A methionine, lying on a strand where several binder side chains converged, was the landmark of this site on a CPCC family cysteine-rich protein from Proteus mirabilis. The binder was a nanobody of 121 residues, numbered here sequentially and not by an antibody scheme. All structures and binding outcomes were computed, and none was measured.

Target sequence: MESFNFSKLIKNSYLERRIKEITGNDIIILNHKDESIIGVSCIACNYIVFESKEDAYYEICPVCMWQNDGKKDNEYSGSNHCTLNDYKNTDEFRKKLILGNEKYVKNIKAI

Starting nanobody: QVQLQESGGGLVQAGGSLRLSCAASRSDFHILEVNWYRQPPGMQRELVATIISARFTIYADSVKGRFTISRDRARNTVYLQMNSLKPEDTGVYYCNAELVYRPRLEEYDYWGQGTQVTVSS

Computed backbone of the complex, before any changes:
């Protein structure tokens, strides 16, 4: 129980499972707070994966692998070697979104 | 073909320090979650440290305060800094990582080969 740092962004169910795996302790984190997670969304997949705009700067989204370099729409992104629109239109990206993510919460209001 | 490449093991006196590294062998693979395990002589493998995101780390009680897991995004490498080493820290240390092949967004679970850490009194 005593040997971990909580992220504000990771789903309670994932945290509870990993803490049990590592420490053997059953911990209950308030699951209904997943909807209240506040952070910065990846512009490609809309998952809330950054704590702030400063943390997001040029970071690679852990859900969809888009590197958030400020490029959008049809602007060419050197970091990603494509445009945002092309990236989002791949079958691989769409499959990733359909499968969902066990760690992070998607920002439904930004859709 | 991608491999996890571990380095930094060796022989050290009690109280000393070592830094283990875990890196993907190809730059088109991105490391997500990394788990460090150790297998002491004659014992089962045990999880000692995990990094899930830049800000989410978990440590076994036996290493808390002495071991620090960290990530270098530019080098796509995860480190385990081991300070104040004790003879009971002796064992084979393995990294286990979630890797993503970025061009196809395919996820893989890979293990390193293991690196020996020996702490002498």
């Amino acid at each position: 129980m005593e040997s971990f740092n909580f992220s504000k962004l990771i789903k309670n169910s994932y945290l509870e499972r990993r803490i049990k795996e590592i420490t053997g302790n059953d911990i209950i984190i308030l699951n209904h707070k997943d909807e209240s997670i506040i952070g910065v969304s990846c512009i490609a997949c809309n998952y809330i994966v950054f704590e702030s705009k400063e943390d997001a700067y040029y970071e690679i989204c852990p859900v969809c692998m888009w590197q958030n370099d400020g490029k959008k729409d049809n602007e060419y992104s050197g970091s990603n070697h494509c445009t945002l629109n092309d990236y989002k239109n791949t079958d691989e990206f769409r499959k990733k979104l359909i499968l969902g993510n066990e760690k992070y919460v998607k920002n439904i209001k930004a859709i | 073909q991608v491999q996890l490449q571990e380095s930094g093991g060796g022989l050290v006196q009690a109280g000393g320090s070592l830094r283990l590294s875990c890196a993907a062998s190809r730059s088109d693979f991105h490391i997500l979650e990394v788990n460090w395990y150790r297998q002491p002589p004659g014992m089962q493998r045990e999880l000692v440290a995990t990094i899930i995101s830049a800000r989410f780390t978990i440590y076994a009680d036996s290493v808390k305060g002495r071991f620090t897991i960290s990530r270098d995004r530019a080098r796509n490498t995860v480190y385990l800094q081991m300070n104040s080493l004790k003879p009971e820290d002796t064992g084979v240390y393995y990294c286990n990582a979630e890797l993503v092949y970025r061009p196809r967004l395919e996820e893989y679970d890979y293990w390193g080969q293991g690196t020996q850490v020996t702490v002498s009194s």

At the outset, the binder's CDR1 and CDR3 gathered around that methionine, target M65, and the nearby I60. CDR2 lay along the target helix bearing Y14, L15, R18 and I22. Each variant was built on the best design then available, called the baseline, and compared with it.

The first variant carried Y59H, at a CDR2 tyrosine that had no consistent contact with the target. In the prediction, Y59H appeared neutral for binding and was not kept. H59 formed a hydrogen bond with target S3, but this joined backbone to backbone and so made no direct use of the new side chain.

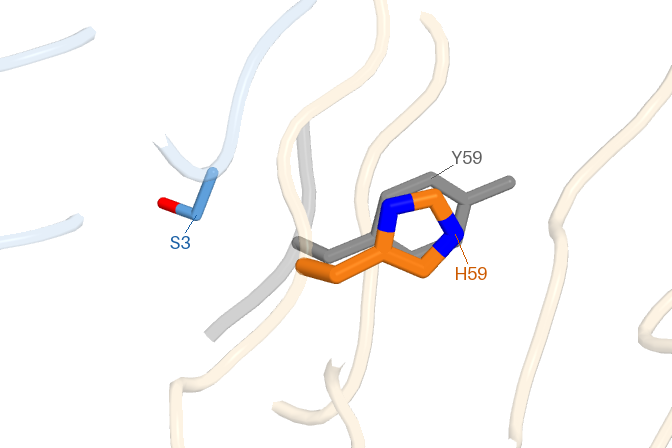
Y59H beside target S3, with the old side chain gray, the new one orange and target residues blue, as in all the close-ups. Here and below, any dashes link polar atoms that lie close in one sampled model; the description keeps to bonds found in a majority of the models.

In F56L+L105Q, the CDR2 phenylalanine had rested against target N5, F6 and L15. The CDR3 leucine had touched target M65, E92 and K96, with a backbone hydrogen bond to K96. The computed verdict was much weaker binding. L56 touched target I10 and L15, while Q105 kept M65, reached Y87 and hydrogen-bonded to N80. Binder E33 lost its hydrogen bond to target Y14. The new polar contacts may have been poor compensation for a smaller nonpolar surface, though neither substitution was tested alone.

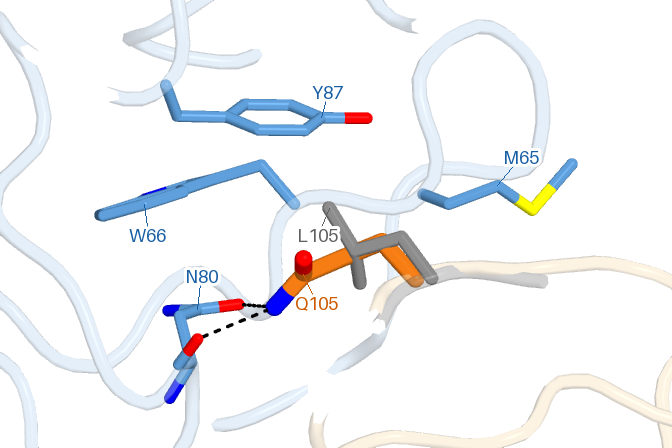
L105Q among target M65, W66, N80 and Y87, with the old binder laid onto the new pose.

V100Y+R102H altered CDR3, where V100 had leaned on target M65, and R102 had lain against I60 and M65 while hydrogen-bonding to the M65 backbone. This pair counted as a heavy loss for predicted binding. The variant could not be placed reliably on the target, so its contacts were unknown. Tyrosine might have crowded the space that valine occupied, and histidine lacks the reach of arginine.

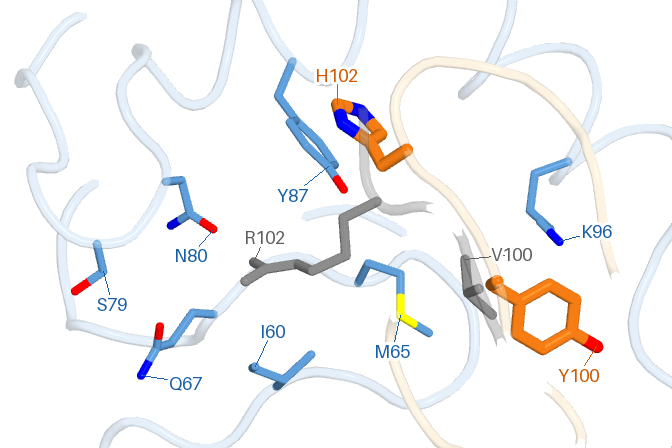
V100Y+R102H near target I60, M65, Q67 and N80, with the variant laid onto the earlier design's pose.

R55Y+L105I replaced a CDR2 arginine that formed salt bridges with target E51 and D55, together with the leucine beside target M65, E92 and K96. The variant was predicted to bind more loosely than the baseline. Y55 touched E51 without any charge pairing. I105 met target C64, M65 and E92 but lost K96, including the backbone hydrogen bond. Isoleucine branches closer to the backbone than leucine, which may have altered how the loop sat, but this variant alone could not divide the blame.

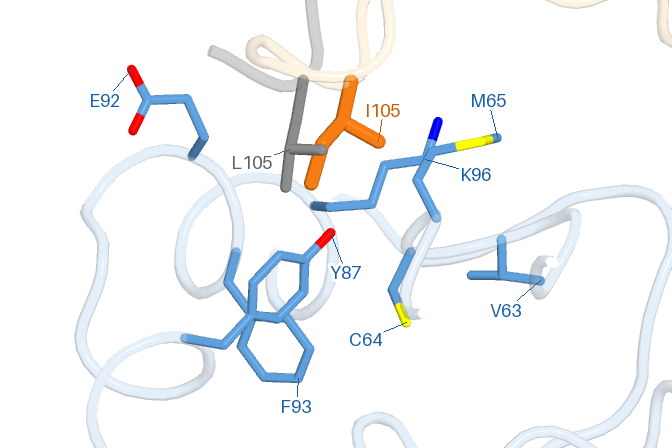
L105I among target C64, M65, Y87, E92 and K96.

R55P changed that same arginine, the partner of target E51 and D55, by itself. According to the calculation, binding was about unchanged, and the starting design remained the baseline. P55 only grazed E51. The salt bridges thus seemed dispensable, perhaps because water competes well for charged groups. This made L105I the likelier cost in the preceding variant, although tyrosine at 55 could have had drawbacks of its own.

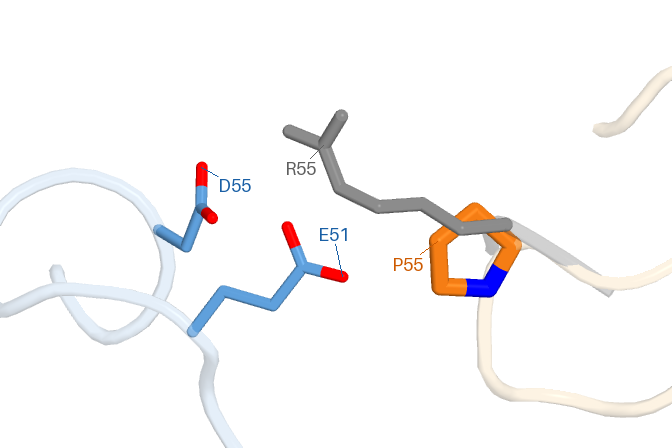
R55P beside target E51 and D55.

In N35E+L105Y, the CDR1 asparagine had hydrogen-bonded to target R18, and the leucine was again the one against target M65. Predicted binding worsened sharply, and no dependable arrangement of the complex emerged. A glutamate near R18 might look attractive, but it would also have added negative charge close to binder E33. Tyrosine, for its part, may have been too bulky at 105. Both explanations remained conjecture.

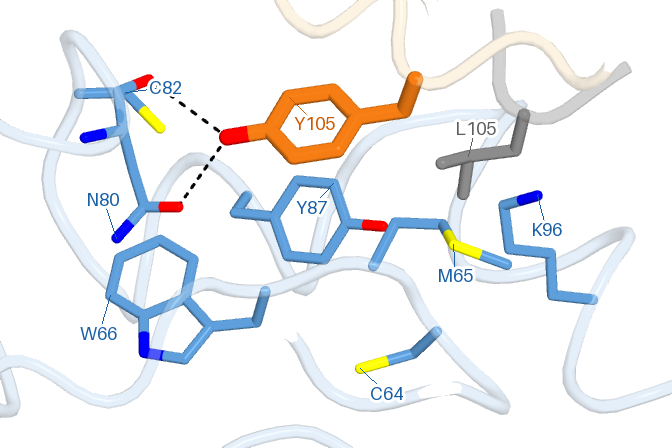
L105Y among target M65, W66, N80, Y87 and K96.

S53G+E107Q changed a CDR2 serine that only brushed target S7, I10 and Y104, and a CDR3 glutamate that formed a salt bridge with target K96. The pair came out as a gain for predicted binding and became the baseline. G53 retained a faint contact with Y104, and Q107 with K96. Binder I58 lost target F4, and binder L105 lost its backbone hydrogen bond to K96. These contacts did not explain the gain, although glycine may have let CDR2 adopt a more comfortable conformation.

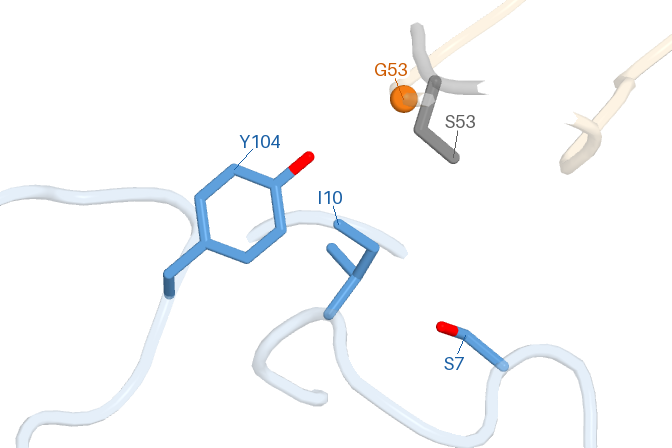
S53G near target S7, I10 and Y104.

F56V+L105D was built on this new baseline, in which F56 touched target F6, S7 and L15, and L105 touched target M65 and E92. The variant was expected to bind far more loosely, and its position on the target was uncertain. Valine offers much less surface than an aromatic ring, and aspartate would have put a negative charge beside a methionine and a glutamate. Either could have been damaging.

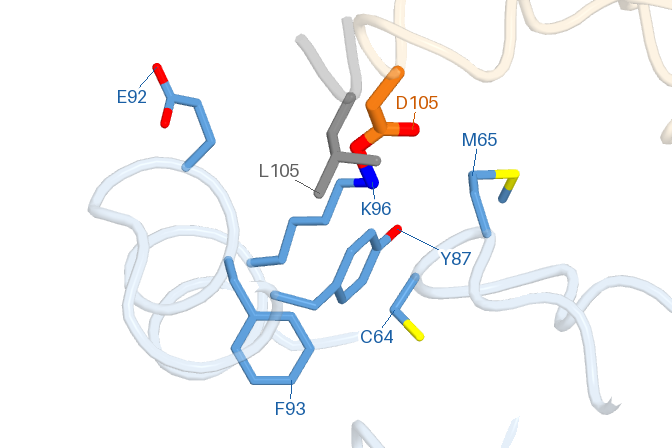
L105D among target M65, Y87, E92 and K96.

In E33D+R102Y, the CDR1 glutamate had touched and hydrogen-bonded to target Y14 and formed salt bridges with R18 and K103. The arginine had engaged target I60 and M65. In the model, the combination appeared to compromise binding severely. D33 kept only its salt bridge with K103. Y102 retained I60 and hydrogen-bonded to target Q67 and the backbones of S79 and N80, but it gave up M65. New hydrogen bonds were evidently no guarantee of a better prediction, and the pair did not reveal which substitution was responsible.

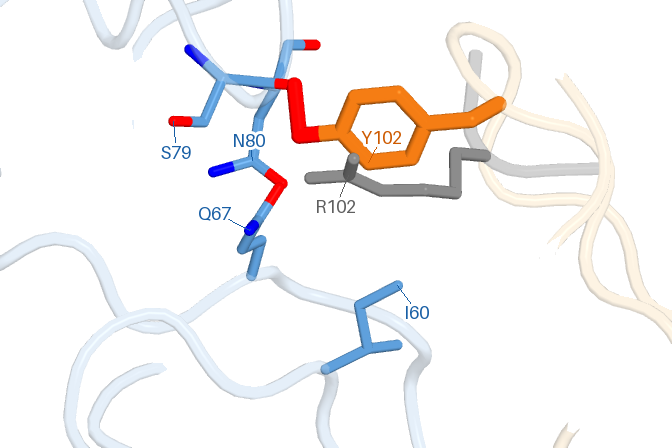
R102Y among target I60, Q67, S79 and N80, with the old binder laid onto the new pose.

I52M+R55H altered CDR2, where I52 had nestled against target I10, Y14 and R18, and R55 had paired with target E51 and D55. The computed verdict was a large decline in binding. M52 kept only Y14, and H55 scarcely reached the acidic residues. Since R55 had earlier been replaced without penalty, suspicion fell mainly on I52M, whose flexible, unbranched chain may have fitted the helix less snugly. It was not isolated, however.

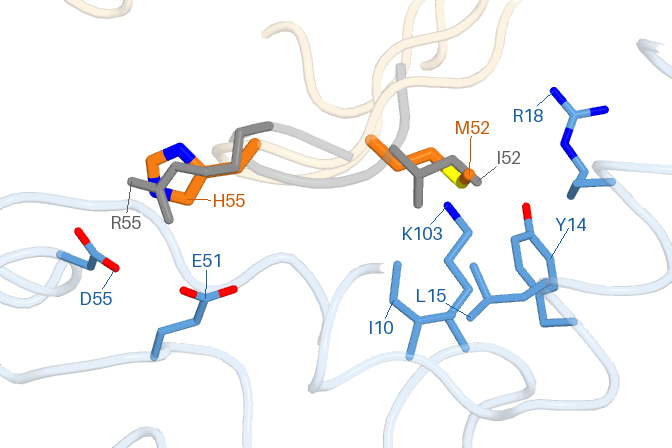
I52M+R55H with target I10, Y14, R18, E51 and D55.

L32F+R104H replaced a CDR1 leucine lying against target P62 and M65 and a CDR3 arginine that formed a salt bridge with target E92. This too amounted to a heavy loss for predicted binding. F32 spread across target I60, C61, P62 and M65, while H104 hardly met E92. Binder H30 and R102 no longer rested against M65. The larger ring may have displaced its neighbors, though the lost charge pair could also have contributed.

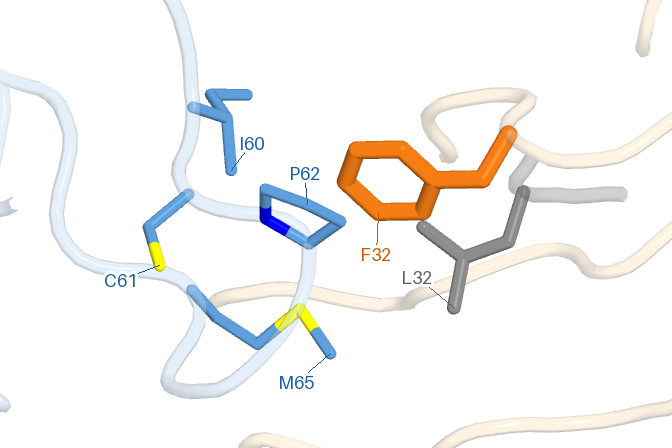
L32F against target I60, C61, P62 and M65.

E33L+E98A changed the binder glutamates that paired with target K103, of which E33 also engaged Y14 and R18. Binding was predicted to be far looser than for the baseline, and the model found no trustworthy placement. Removing both carboxylates probably left this basic patch without a countercharge, an unfavorable state for a lysine or arginine enclosed at an interface.

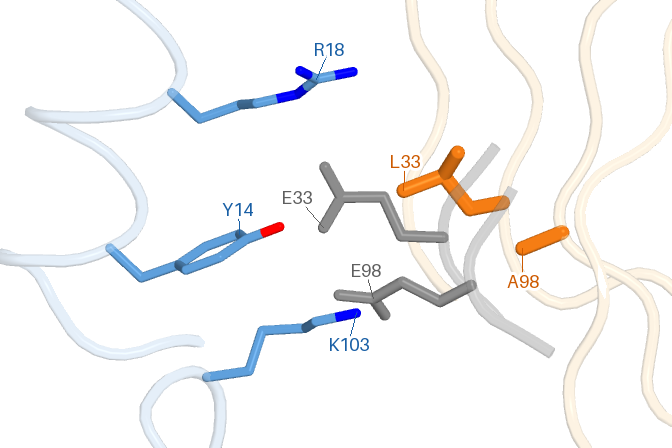
E33L+E98A near target Y14, R18 and K103.

R102Y was then examined alone, replacing the arginine that lay against target I60 and M65 and bonded to the M65 backbone. By the calculation, it appeared to weaken binding greatly. No reliable complex was obtained, but the substitution was clearly sufficient for a large predicted loss. Arginine combines a long, flexible stem with hydrogen-bond donors at its tip, which a rigid ring presumably could not imitate here.

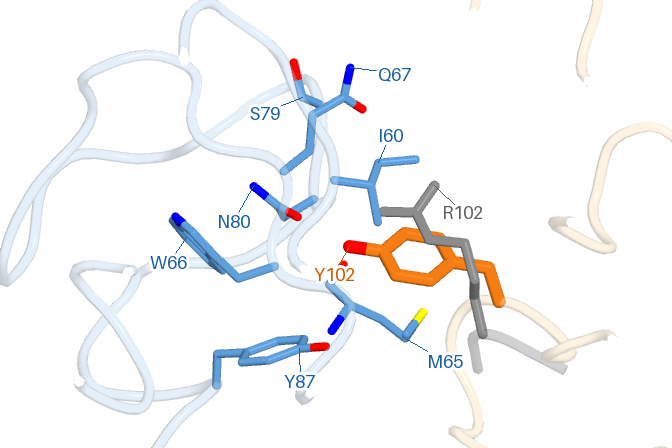
R102Y near target I60, M65, Q67 and N80, with the variant laid onto the earlier design's pose.

In R104P+E106D, the arginine had paired with target E92, whereas E106 had no lasting target contact. The predicted verdict was again much poorer binding. P104 made only glancing contact with E92, and D106 remained unengaged. Binder R102 lost its hydrogen bond to the M65 backbone. Proline restricts backbone geometry and may have reshaped CDR3, although the pair left that inference unconfirmed.

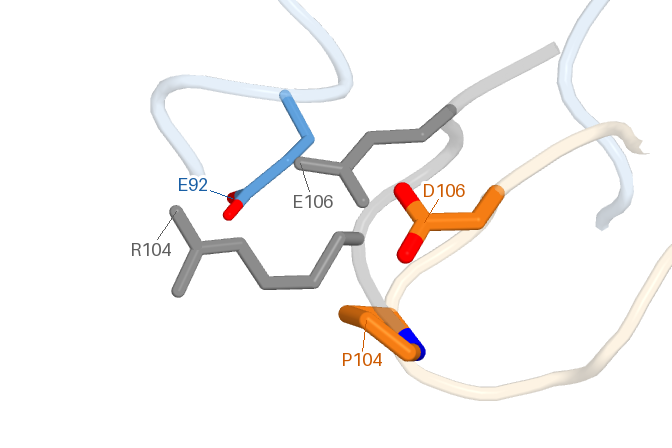
R104P+E106D with target E92.

E33D, on its own, shortened the glutamate that engaged target Y14, R18 and K103. It proved a gain for predicted binding and joined the baseline. D33 kept only the K103 salt bridge. Elsewhere, binder F56 gained target I10, R102 hydrogen-bonded to Q67, and L105 reached W66, while some contacts with M65 and E92 lapsed. The shorter side chain may have let the binder settle differently while preserving the charge. The earlier loss with E33D+R102Y could now reasonably be attributed to R102Y.

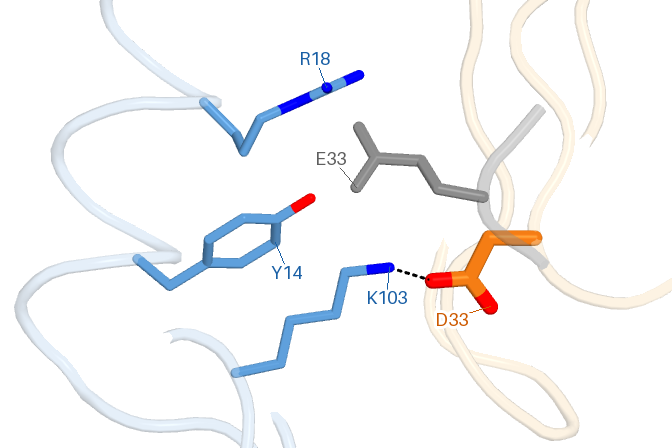
E33D beside target Y14, R18 and K103.

T50I+I58L changed CDR2 residues facing the target helix, where T50 had touched I22, and I58 had touched R18, I19 and I22. The variant was predicted to bind more tightly than the baseline and was retained. I50 contacted R18 as well as I22, while L58 kept the same partners. Exchanging a hydroxyl for hydrocarbon plausibly improved the fit against I22 and the nonpolar stem of R18, but the separate contributions were unknown.

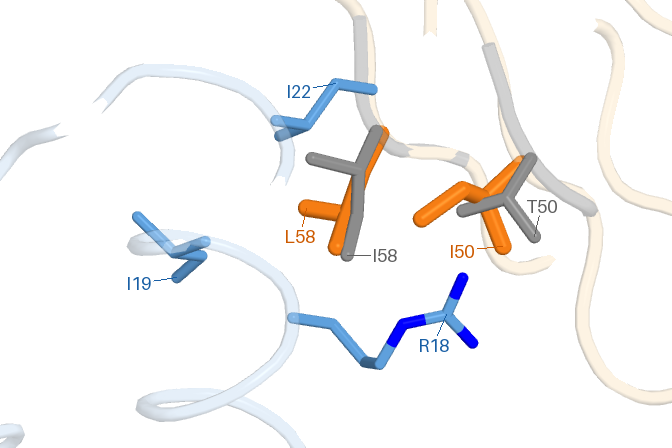
T50I+I58L against target R18, I19 and I22.

The best design overall therefore carried E33D+T50I+S53G+I58L+E107Q. Its interface was modelled with confidence, and it was predicted to bind far better than the starting nanobody.

Final nanobody: QVQLQESGGGLVQAGGSLRLSCAASRSDFHILDVNWYRQPPGMQRELVAIIIGARFTLYADSVKGRFTISRDRARNTVYLQMNSLKPEDTGVYYCNAELVYRPRLEQYDYWGQGTQVTVSS

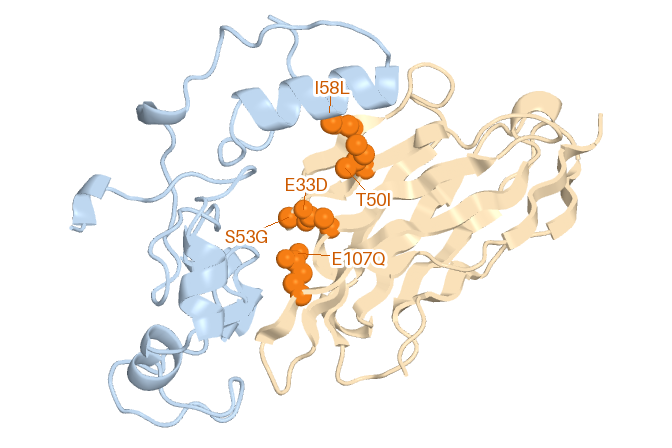
The whole final complex, with the target pale blue, the binder pale orange and the side chains that differ from the start shown as orange spheres.

Taken together, the predictions favored nonpolar coverage of the target surface running from F6 and I10 along the helix to I22, supplied by binder I50, I52, F56 and L58. They favored acidic side chains facing target K103, with aspartate preferred at binder position 33 and glutamate retained at 98, while N35 hydrogen-bonded to target R18. Around target I60 and M65, they favored binder V100 and L105 together with the long reach of R102, which in the final model bonded to target Q67, N80 and the backbones of M65 and S79. The salt bridges of binder R55 and E107 seemed expendable, and glycine was accommodated at 53.

The clearest thing to avoid was tyrosine in place of binder R102. The predictions also disfavored every variant that shrank F56, replaced L105 or R104, added a ring beside target M65, or removed both acids facing K103, although those warnings all came from paired substitutions.